# A minibinder for a DUF2493 domain-containing protein from Microbacteriaceae

The target is a DUF2493 domain-containing protein from Microbacteriaceae.

Target sequence: MGAPARILMTGSRSWANPEISSDALSATLALLNAPIMGSVLVHGAEPGADMVLAGEARKLGMSTEAHAGQWNQHTPACPDWDKANAVCRLAGNRRDAEMVHMGATICIAFPTHGYALAPGEDRAETSRGTWACAEASRKACIPTIVVWGKDLYPFGNEALAMLQRDAQLKRVSLGAQGQLSILNTWLPF

Starting binder, 86 residues: PPPLDWDDKEEFKAKVKPLLQVFVDAGLITEEDVKEVLDDDDEPLSAATRFQSVLIFLHTEENKEKIKALVKEHPEPFRDALGINV

In silico complex, binder last:
Amino acid sequence: MGAPARILMTGSRSWANPEISSDALSATLALLNAPIMGSVLVHGAEPGADMVLAGEARKLGMSTEAHAGQWNQHTPACPDWDKANAVCRLAGNRRDAEMVHMGATICIAFPTHGYALAPGEDRAETSRGTWACAEASRKACIPTIVVWGKDLYPFGNEALAMLQRDAQLKRVSLGAQGQLSILNTWLPF
Amino acid sequence: PPPLDWDDKEEFKAKVKPLLQVFVDAGLITEEDVKEVLDDDDEPLSAATRFQSVLIFLHTEENKEKIKALVKEHPEPFRDALGINV
């Protein structure tokens, strides 16, 4: 049994799947060989994925650590277009950067849409904040995994190496509610 | 398989562009999708993140056999971008 984990999550406001959320947390703890008790889920306190994951983490017996954005505060770095807003449009990005800089054992991301826009897709319907936090985590050399459908995808080289090391666990069975596929290549066919 | 350096912008784009073209020629993505991955103008996220999104989008049961065939037919693009050996 390894050390307790610090699990950073990011995800879309439209995320609403508690079964996949619970399975992803259990799979993540198993991948890390981390105990449930003592492990912490770090989240941004937003509606959607943050609240769903926090609820499922508590049901599993994990601790949670919430980081609310400072939505009513601007910084000198805010551009003029944002300083005109009472609600800072960049507060979430700053909060996410703070969470990444604090460090984590792993990042798990729960987007509801791809980053690249398909023809006709409304840009407001993307999960751009989720992908941005995942990228910041990957750039900080935190192993990062994207949850999409019923699959756990490596996002960056650290996650790929981790998942390749655990290739004997080609599929994680997480109790009666379902199974997630753990992907240990970029194209796992 | 040797990892692609996701943070070396020039190397990354040079190595993934041939693979993206294989996907275009096979009808799996469009030329506009390639532009969306490789064009950095006004995009806040890296080409690597945009490329990863395309790979996740392509990972479907419908595409499985077609992509397996493409790996055999075009081994160099897959090896160079993804480290897949045939």

Every structure and outcome below was computed; none of these binders has been made or tested in the lab, so the effects on binding are predictions.

## T49F and H59Y

The first design made two swaps in the starting binder. Thr49, in helix 3, packed against the target's Trp131 and Phe155 and hydrogen-bonded to its Glu135. His59, in the loop between helices 3 and 4, packed on the target's Asp151, Tyr153, Pro188 and Phe189, with a hydrogen bond to Tyr153. T49F put a large aromatic ring in place of a small polar side chain, and H59Y exchanged one ring for a bulkier one.

Predicted binding was sharply reduced, and the starting binder remained the best design so far. The model gave no dependable placement for the altered binder, so its new contacts cannot be read. Both swaps added bulk where the binder already met the target, which may have caused crowding, but this pair cannot show which one mattered.

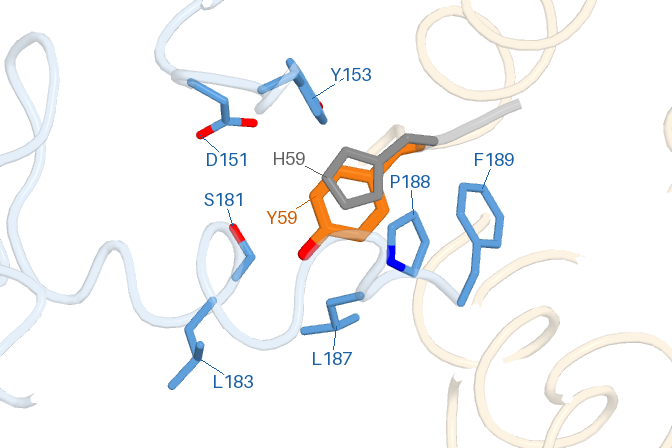
Close-up of H59Y, with the old side chain in gray, the new one in orange and the target's residues, including Asp151, Tyr153, Pro188 and Phe189, in blue. Only one of the repeated predictions is pictured each time, with dashes for its possible hydrogen bonds; only those that persist from model to model count as bonds in the text.

## F23Y and I56F

This design left Thr49 and His59 alone and changed two other residues. Phe23, in helix 1, made only slight contact with the target's Leu187. Ile56, in helix 3, sat among the target's Trp131, Val146, Trp148 and Tyr153, a largely nonpolar group. F23Y added a hydroxyl to the ring, while I56F replaced a branched aliphatic side chain with a larger aromatic one.

The pair was predicted to diminish binding, so neither swap was kept. Once more the modelled placement was too uncertain to yield contacts. Phe is nonpolar like Ile but bulkier, so a poor fit at position 56 is a plausible inference; a contribution from F23Y cannot be excluded.

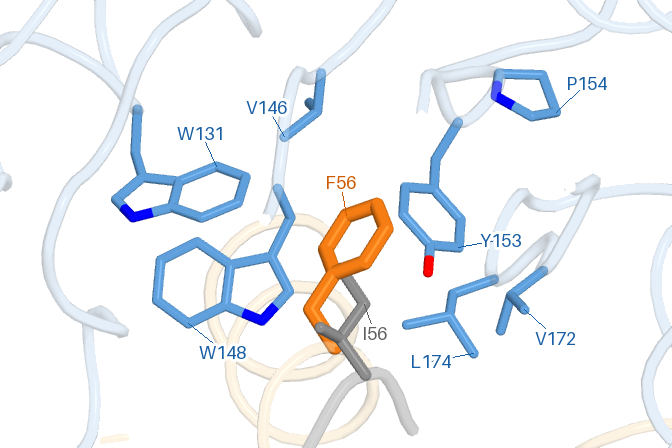
Close-up of I56F beside the target's Trp131, Val146, Trp148 and Tyr153.

## T30S, E36S and T60S

Three residues were changed to serine here. Thr30, in the loop between helices 1 and 2, and Glu36, in helix 2, had no steady contact with the target. Thr60, in the loop after helix 3, only grazed the target's Phe189. T30S and T60S each trimmed a methyl group, and E36S removed a negative charge.

Predicted binding was improved, and all three swaps were carried forward in the new best design so far. The contacts do not explain the gain: Ser30 and Ser36 still had no steady partner on the target, and Ser60 touched Phe189 as lightly as Thr60 had. The three were never separated, so the credit belongs to the set.

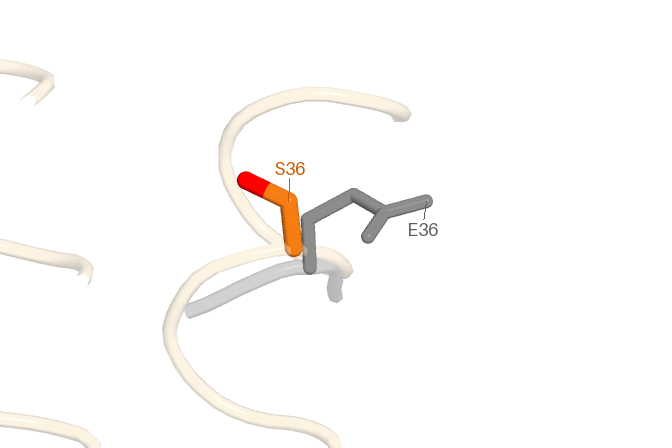
Close-up of E36S, where no target residue is close enough to be drawn.

## T49F

This design tested T49F by itself in the updated binder. Thr49 still packed on the target's Trp131 and Phe155 and still hydrogen-bonded to Glu135.

On its own, the swap was predicted to diminish binding by a large margin, and Thr49 stayed. No trustworthy placement emerged for Phe49. The most economical inference is size: a Phe ring needs far more room than a Thr side chain. Phe also lacks the hydroxyl, so this result alone cannot separate crowding from the loss of the hydrogen bond.

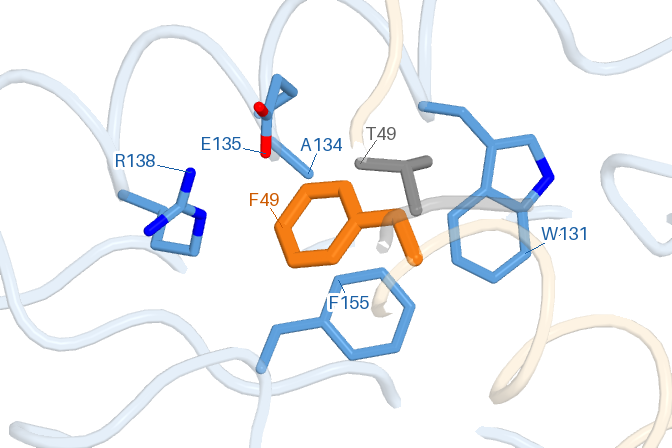
Close-up of T49F beside the target's Trp131, Glu135, Arg138 and Phe155.

## L55P and F78H

Leu55, in helix 3, packed on the target's Trp186 and Leu187. Phe78, in helix 5, made light contact with Leu187. L55P brought a proline into the helix, and F78H replaced a nonpolar ring with a more polar one.

Predicted binding was reduced, and the best design so far stood. Pro55 packed on the target's Phe189 instead of Trp186 and Leu187, while His78 had no steady contact. Elsewhere, the binder's His59 lost its packing on Pro188 and its Leu82 lost Leu187. Proline generally disrupts helices, which could account for some of this spread of losses, though F78H was changed at the same time.

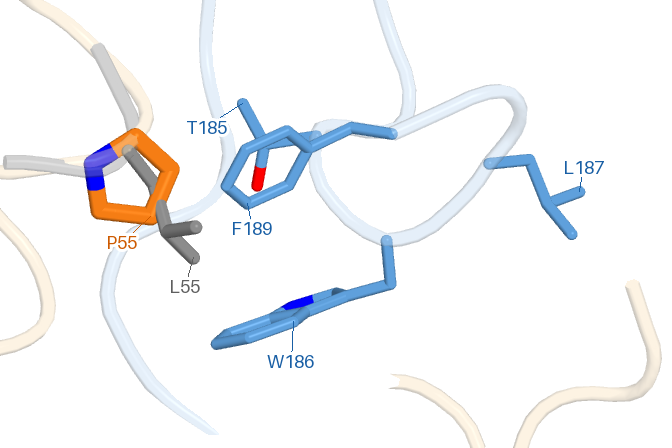
Close-up of L55P beside the target's Trp186, Leu187 and Phe189.

## Q52D, S53N and L58K

All three of these swaps fell in helix 3. The side chain of Gln52 hydrogen-bonded to the backbone of the target's Pro154 and packed on Phe155. The side chain of Ser53 hydrogen-bonded to the backbone of the target's Tyr115. Leu58 lightly touched Phe189. Q52D and L58K introduced opposite charges, and S53N enlarged a small polar side chain.

The combination was predicted to diminish binding severely, and none of it was retained. The model could not place this binder reliably, so no replacement contacts can be described. A likely factor is that two neutral side chains near nonpolar target surface became charged, but the three effects cannot be divided.

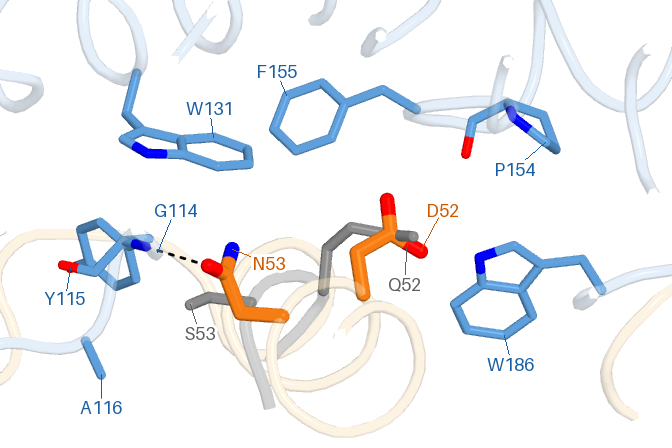
Close-up of Q52D and S53N beside the target's Tyr115, Pro154 and Phe155.

## L45I and T49A

Leu45, in the loop before helix 3, packed on the target's Tyr115, Trp131, Ala132 and Glu135. Thr49 had its usual packing on Trp131 and Phe155 and its hydrogen bond to Glu135. L45I kept a nonpolar side chain of similar size but different branching, while T49A made position 49 smaller and removed its hydroxyl.

Predicted binding was essentially unchanged, and the best design so far kept Leu45 and Thr49. Ile45 retained contact with Tyr115 and Ala132, and Ala49 with Phe155. The binder's Glu43 also gained a salt bridge with the target's Arg128. Because Ala49 gave up the hydrogen bond without an overall penalty, bulk looks like the likelier problem with T49F. That reading is tentative, since L45I or the new salt bridge may have compensated.

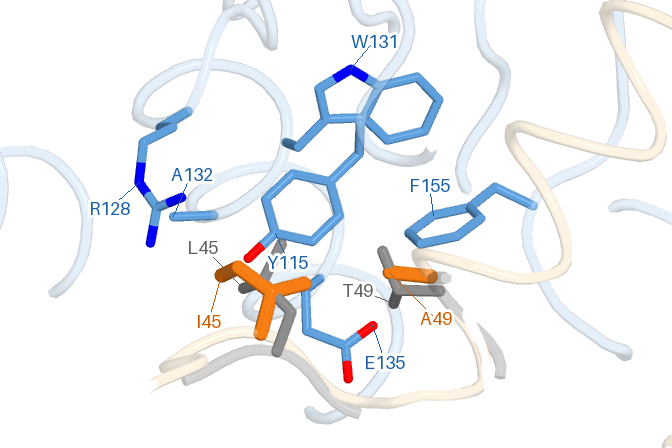
Close-up of L45I and T49A beside the target's Tyr115, Trp131, Ala132, Glu135 and Phe155.

## K9E and L55A

Lys9, in helix 1, had no steady contact with the target. Leu55 packed on the target's Trp186 and Leu187. K9E reversed a charge, and L55A cut a nonpolar side chain down to a methyl group.

This pair was predicted to boost binding, and both swaps entered the new best design so far. Glu9 still had no steady target contact, and Ala55 only brushed Leu187. Meanwhile, the binder's Phe57 began packing on the target's His113. The contacts lost at position 55 do not explain an improvement, and neither swap can claim it alone.

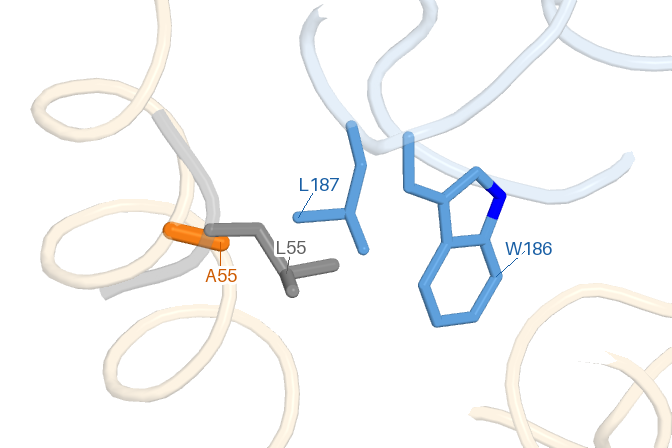
Close-up of L55A beside the target's Trp186 and Leu187.

## F57G

A single swap followed, at position 57 in helix 3. Phe57 packed on the target's His113, Gly114 and Trp148. F57G removed the whole side chain.

Predicted binding was improved, and Gly57 was carried forward. Only a faint contact with Trp148 remained. The result is attributable to this swap, but not to any contact it made: the gain came despite lost packing and despite glycine's usual tendency to loosen helices. One cautious inference is that the bulky Phe fitted poorly here.

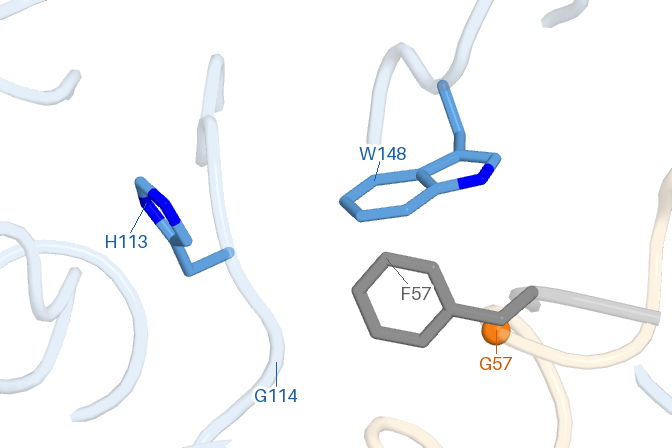
Close-up of F57G beside the target's His113, Gly114 and Trp148.

## Q52L and I56S

In the updated binder, Gln52 packed on the target's Phe155 and Trp186. Ile56 remained among Trp131, Val146, Trp148 and Tyr153. Q52L exchanged a polar side chain for a nonpolar one, and I56S did the reverse with a smaller residue.

Predicted binding fell sharply, so Gln52 and Ile56 stayed in place. Leu52 kept both earlier contacts and added Trp131. Ser56 packed only on Trp148, to which its backbone also hydrogen-bonded. The binder's Lys68 gained packing on Phe189, while its Pro3 lost Asn157. The contacts point toward position 56, where small, polar Ser is poorly suited to a nonpolar pocket, but the pair does not prove it.

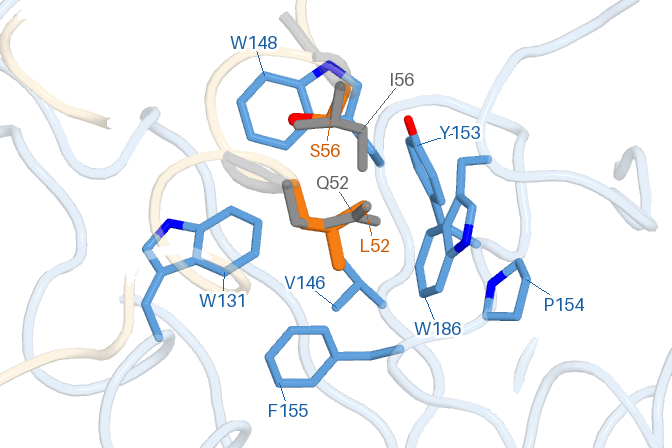
Close-up of Q52L and I56S beside the target's Trp131, Val146, Trp148, Tyr153 and Phe155.

## L45D, Q52L and K64Y

Leu45 packed on the target's Tyr115, Trp131, Ala132 and Glu135, Gln52 on Phe155 and Trp186, and Lys64, in helix 4, on Phe189. L45D introduced a negative charge, Q52L removed polarity, and K64Y replaced a flexible charged chain with an aromatic ring.

The three together were predicted to diminish binding greatly, and the best design so far was not altered. No dependable placement was obtained. Asp45 would bring negative charge near the target's Glu135 and its nonpolar neighbors, a plausible source of trouble, but the other two swaps may also have contributed.

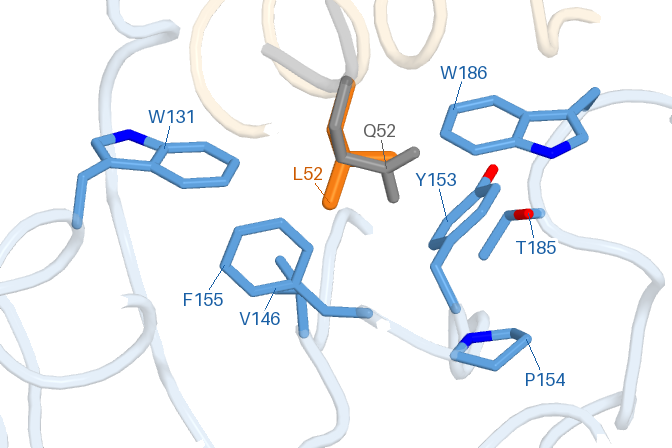
Close-up of Q52L beside the target's Trp131, Pro154, Phe155 and Trp186.

## W6F and H59Y

Trp6, in the loop before helix 1, packed on the target's Arg138, Phe155 and Gly156. His59 packed on Asp151, Tyr153 and Phe189 and hydrogen-bonded to Tyr153. W6F shrank one aromatic side chain, and H59Y enlarged another.

A large reduction in predicted binding followed, and both original residues were kept. Phe6 held all three of Trp6's contacts and added Asn157. Tyr59 instead moved to Leu187 and Pro188, losing the hydrogen bond to Tyr153, and the binder's Pro3 lost Asn157. The contacts make H59Y the more visible disruption, without clearing W6F.

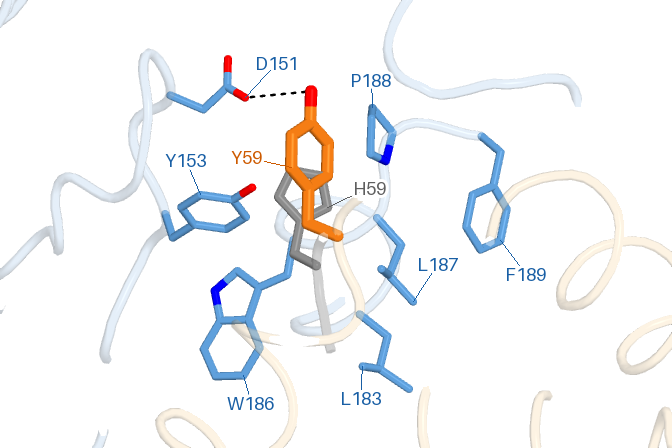
Close-up of H59Y beside the target's Asp151, Tyr153, Leu187, Pro188 and Phe189.

## D7Y

Asp7, in the same loop as Trp6, formed a salt bridge with the target's Arg138. D7Y replaced its negative charge with a neutral aromatic ring.

By itself, this swap was predicted to diminish binding severely, and Asp7 remained. Tyr7 found no steady contact, the binder shifted on the target, and the hydrogen bond from Leu4's backbone to Asn157 disappeared. The likely reason is charge: Tyr cannot replace Asp as a salt-bridge partner for Arg138.

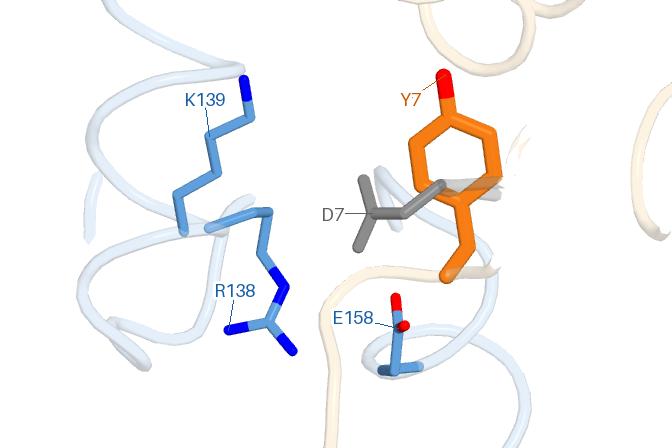
Close-up of D7Y beside the target's Arg138, Lys139 and Glu158.

## Q52N and S60T

Gln52 packed on the target's Phe155 and Trp186, and Ser60 grazed Phe189. Q52N shortened the side chain but kept its amide. S60T restored the residue present in the starting binder.

Predicted binding was improved, and both swaps joined the new best design so far. Asn52 kept Phe155 but lost Trp186, and Thr60 had no steady contact. Fewer contacts accompanied a better prediction, so they do not explain it, and the two swaps were not tested apart.

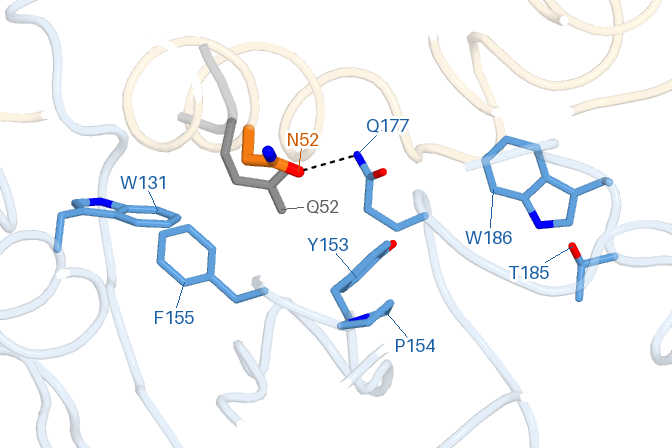
Close-up of Q52N beside the target's Pro154, Phe155 and Trp186.

## W6F, L45V and L58Y

Trp6 packed on the target's Arg138, Phe155 and Gly156, Leu45 on Tyr115, Trp131, Ala132 and Glu135, and Leu58 lightly on Phe189. W6F and L45V made their side chains smaller, while L58Y brought in a larger, more polar ring.

Predicted binding was strongly reduced, and none of the three was adopted. The binder shifted: Phe6 merely skimmed Arg138, Val45 lost Trp131, and Tyr58 had no steady contact. Leu4's backbone hydrogen bond to Asn157 and Ile67's packing on Pro188 were lost, although Glu43 gained a salt bridge with Arg128. Reduced nonpolar bulk at positions 6 and 45 may have weakened the hold, but the swaps cannot be ranked.

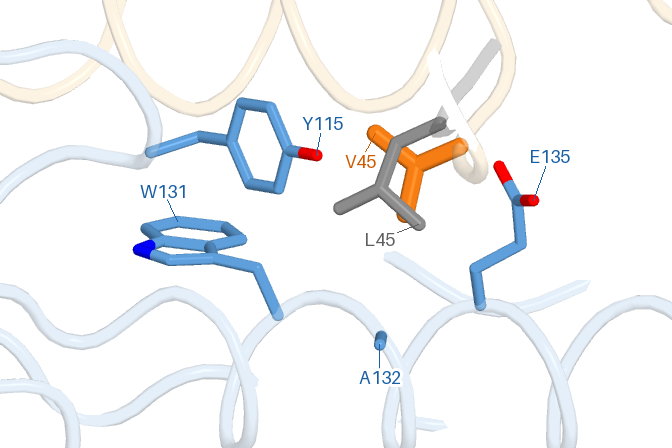
Close-up of L45V beside the target's Tyr115, Trp131, Ala132 and Glu135.

## The overall best design

The best design overall was the one that added Q52N and S60T. Relative to the starting binder it carries K9E, T30S, E36S, Q52N, L55A and F57G, and its predicted binding is far better.

Final binder: PPPLDWDDEEEFKAKVKPLLQVFVDAGLISEEDVKSVLDDDDEPLSAATRFNSVAIGLHTEENKEKIKALVKEHPEPFRDALGINV

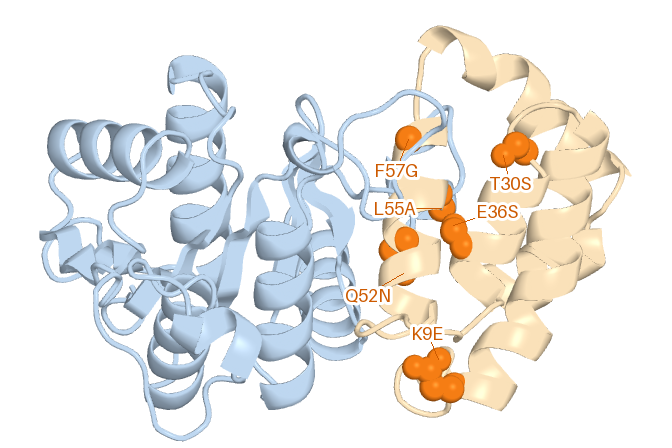
The whole final complex, with the target in pale blue, the binder in pale orange and the side chains that differ from the start as orange spheres.

## What this target wants from a binder

The predictions favor a negative charge at position 7 to pair with the target's Arg138; D7Y, tested alone, is the clearest evidence. Nearby, they favor keeping Trp6, since both designs with W6F did much worse, though always with other swaps. Pro3 packs on Asn157 and Leu4's backbone hydrogen-bonds to it, but neither residue was varied.

Position 45 calls for a nonpolar side chain against Tyr115, Trp131 and Ala132. Ile was tolerated alongside T49A, while Asp and Val appeared only in poor combinations. Position 49 wants something small: Thr works, Ala seems acceptable, and Phe is best avoided. Ile56 suits the nonpolar surroundings of Val146, Trp148 and Tyr153; both Phe and Ser came with losses, though never alone. Asn is the favored choice at 52 so far, and Ser53 is worth keeping for its hydrogen bond to Tyr115's backbone. His59 is the safer choice beside Tyr153, as H59Y accompanied two large losses.

Glu43, Ser46, Arg50 and Ile67 also contact the target in the final model, but were never changed. Phe78 packs on Pro188, and its only replacement, His, came with the disruptive L55P.

More contact is not always better. Trimming Phe57 to Gly improved the prediction by itself, and L55A did so together with K9E. The predictions therefore favor preserving the Arg138 salt bridge and the nonpolar core, avoiding added bulk at position 49, and testing smaller side chains at positions 55 and 57 rather than assuming that every gap should be filled.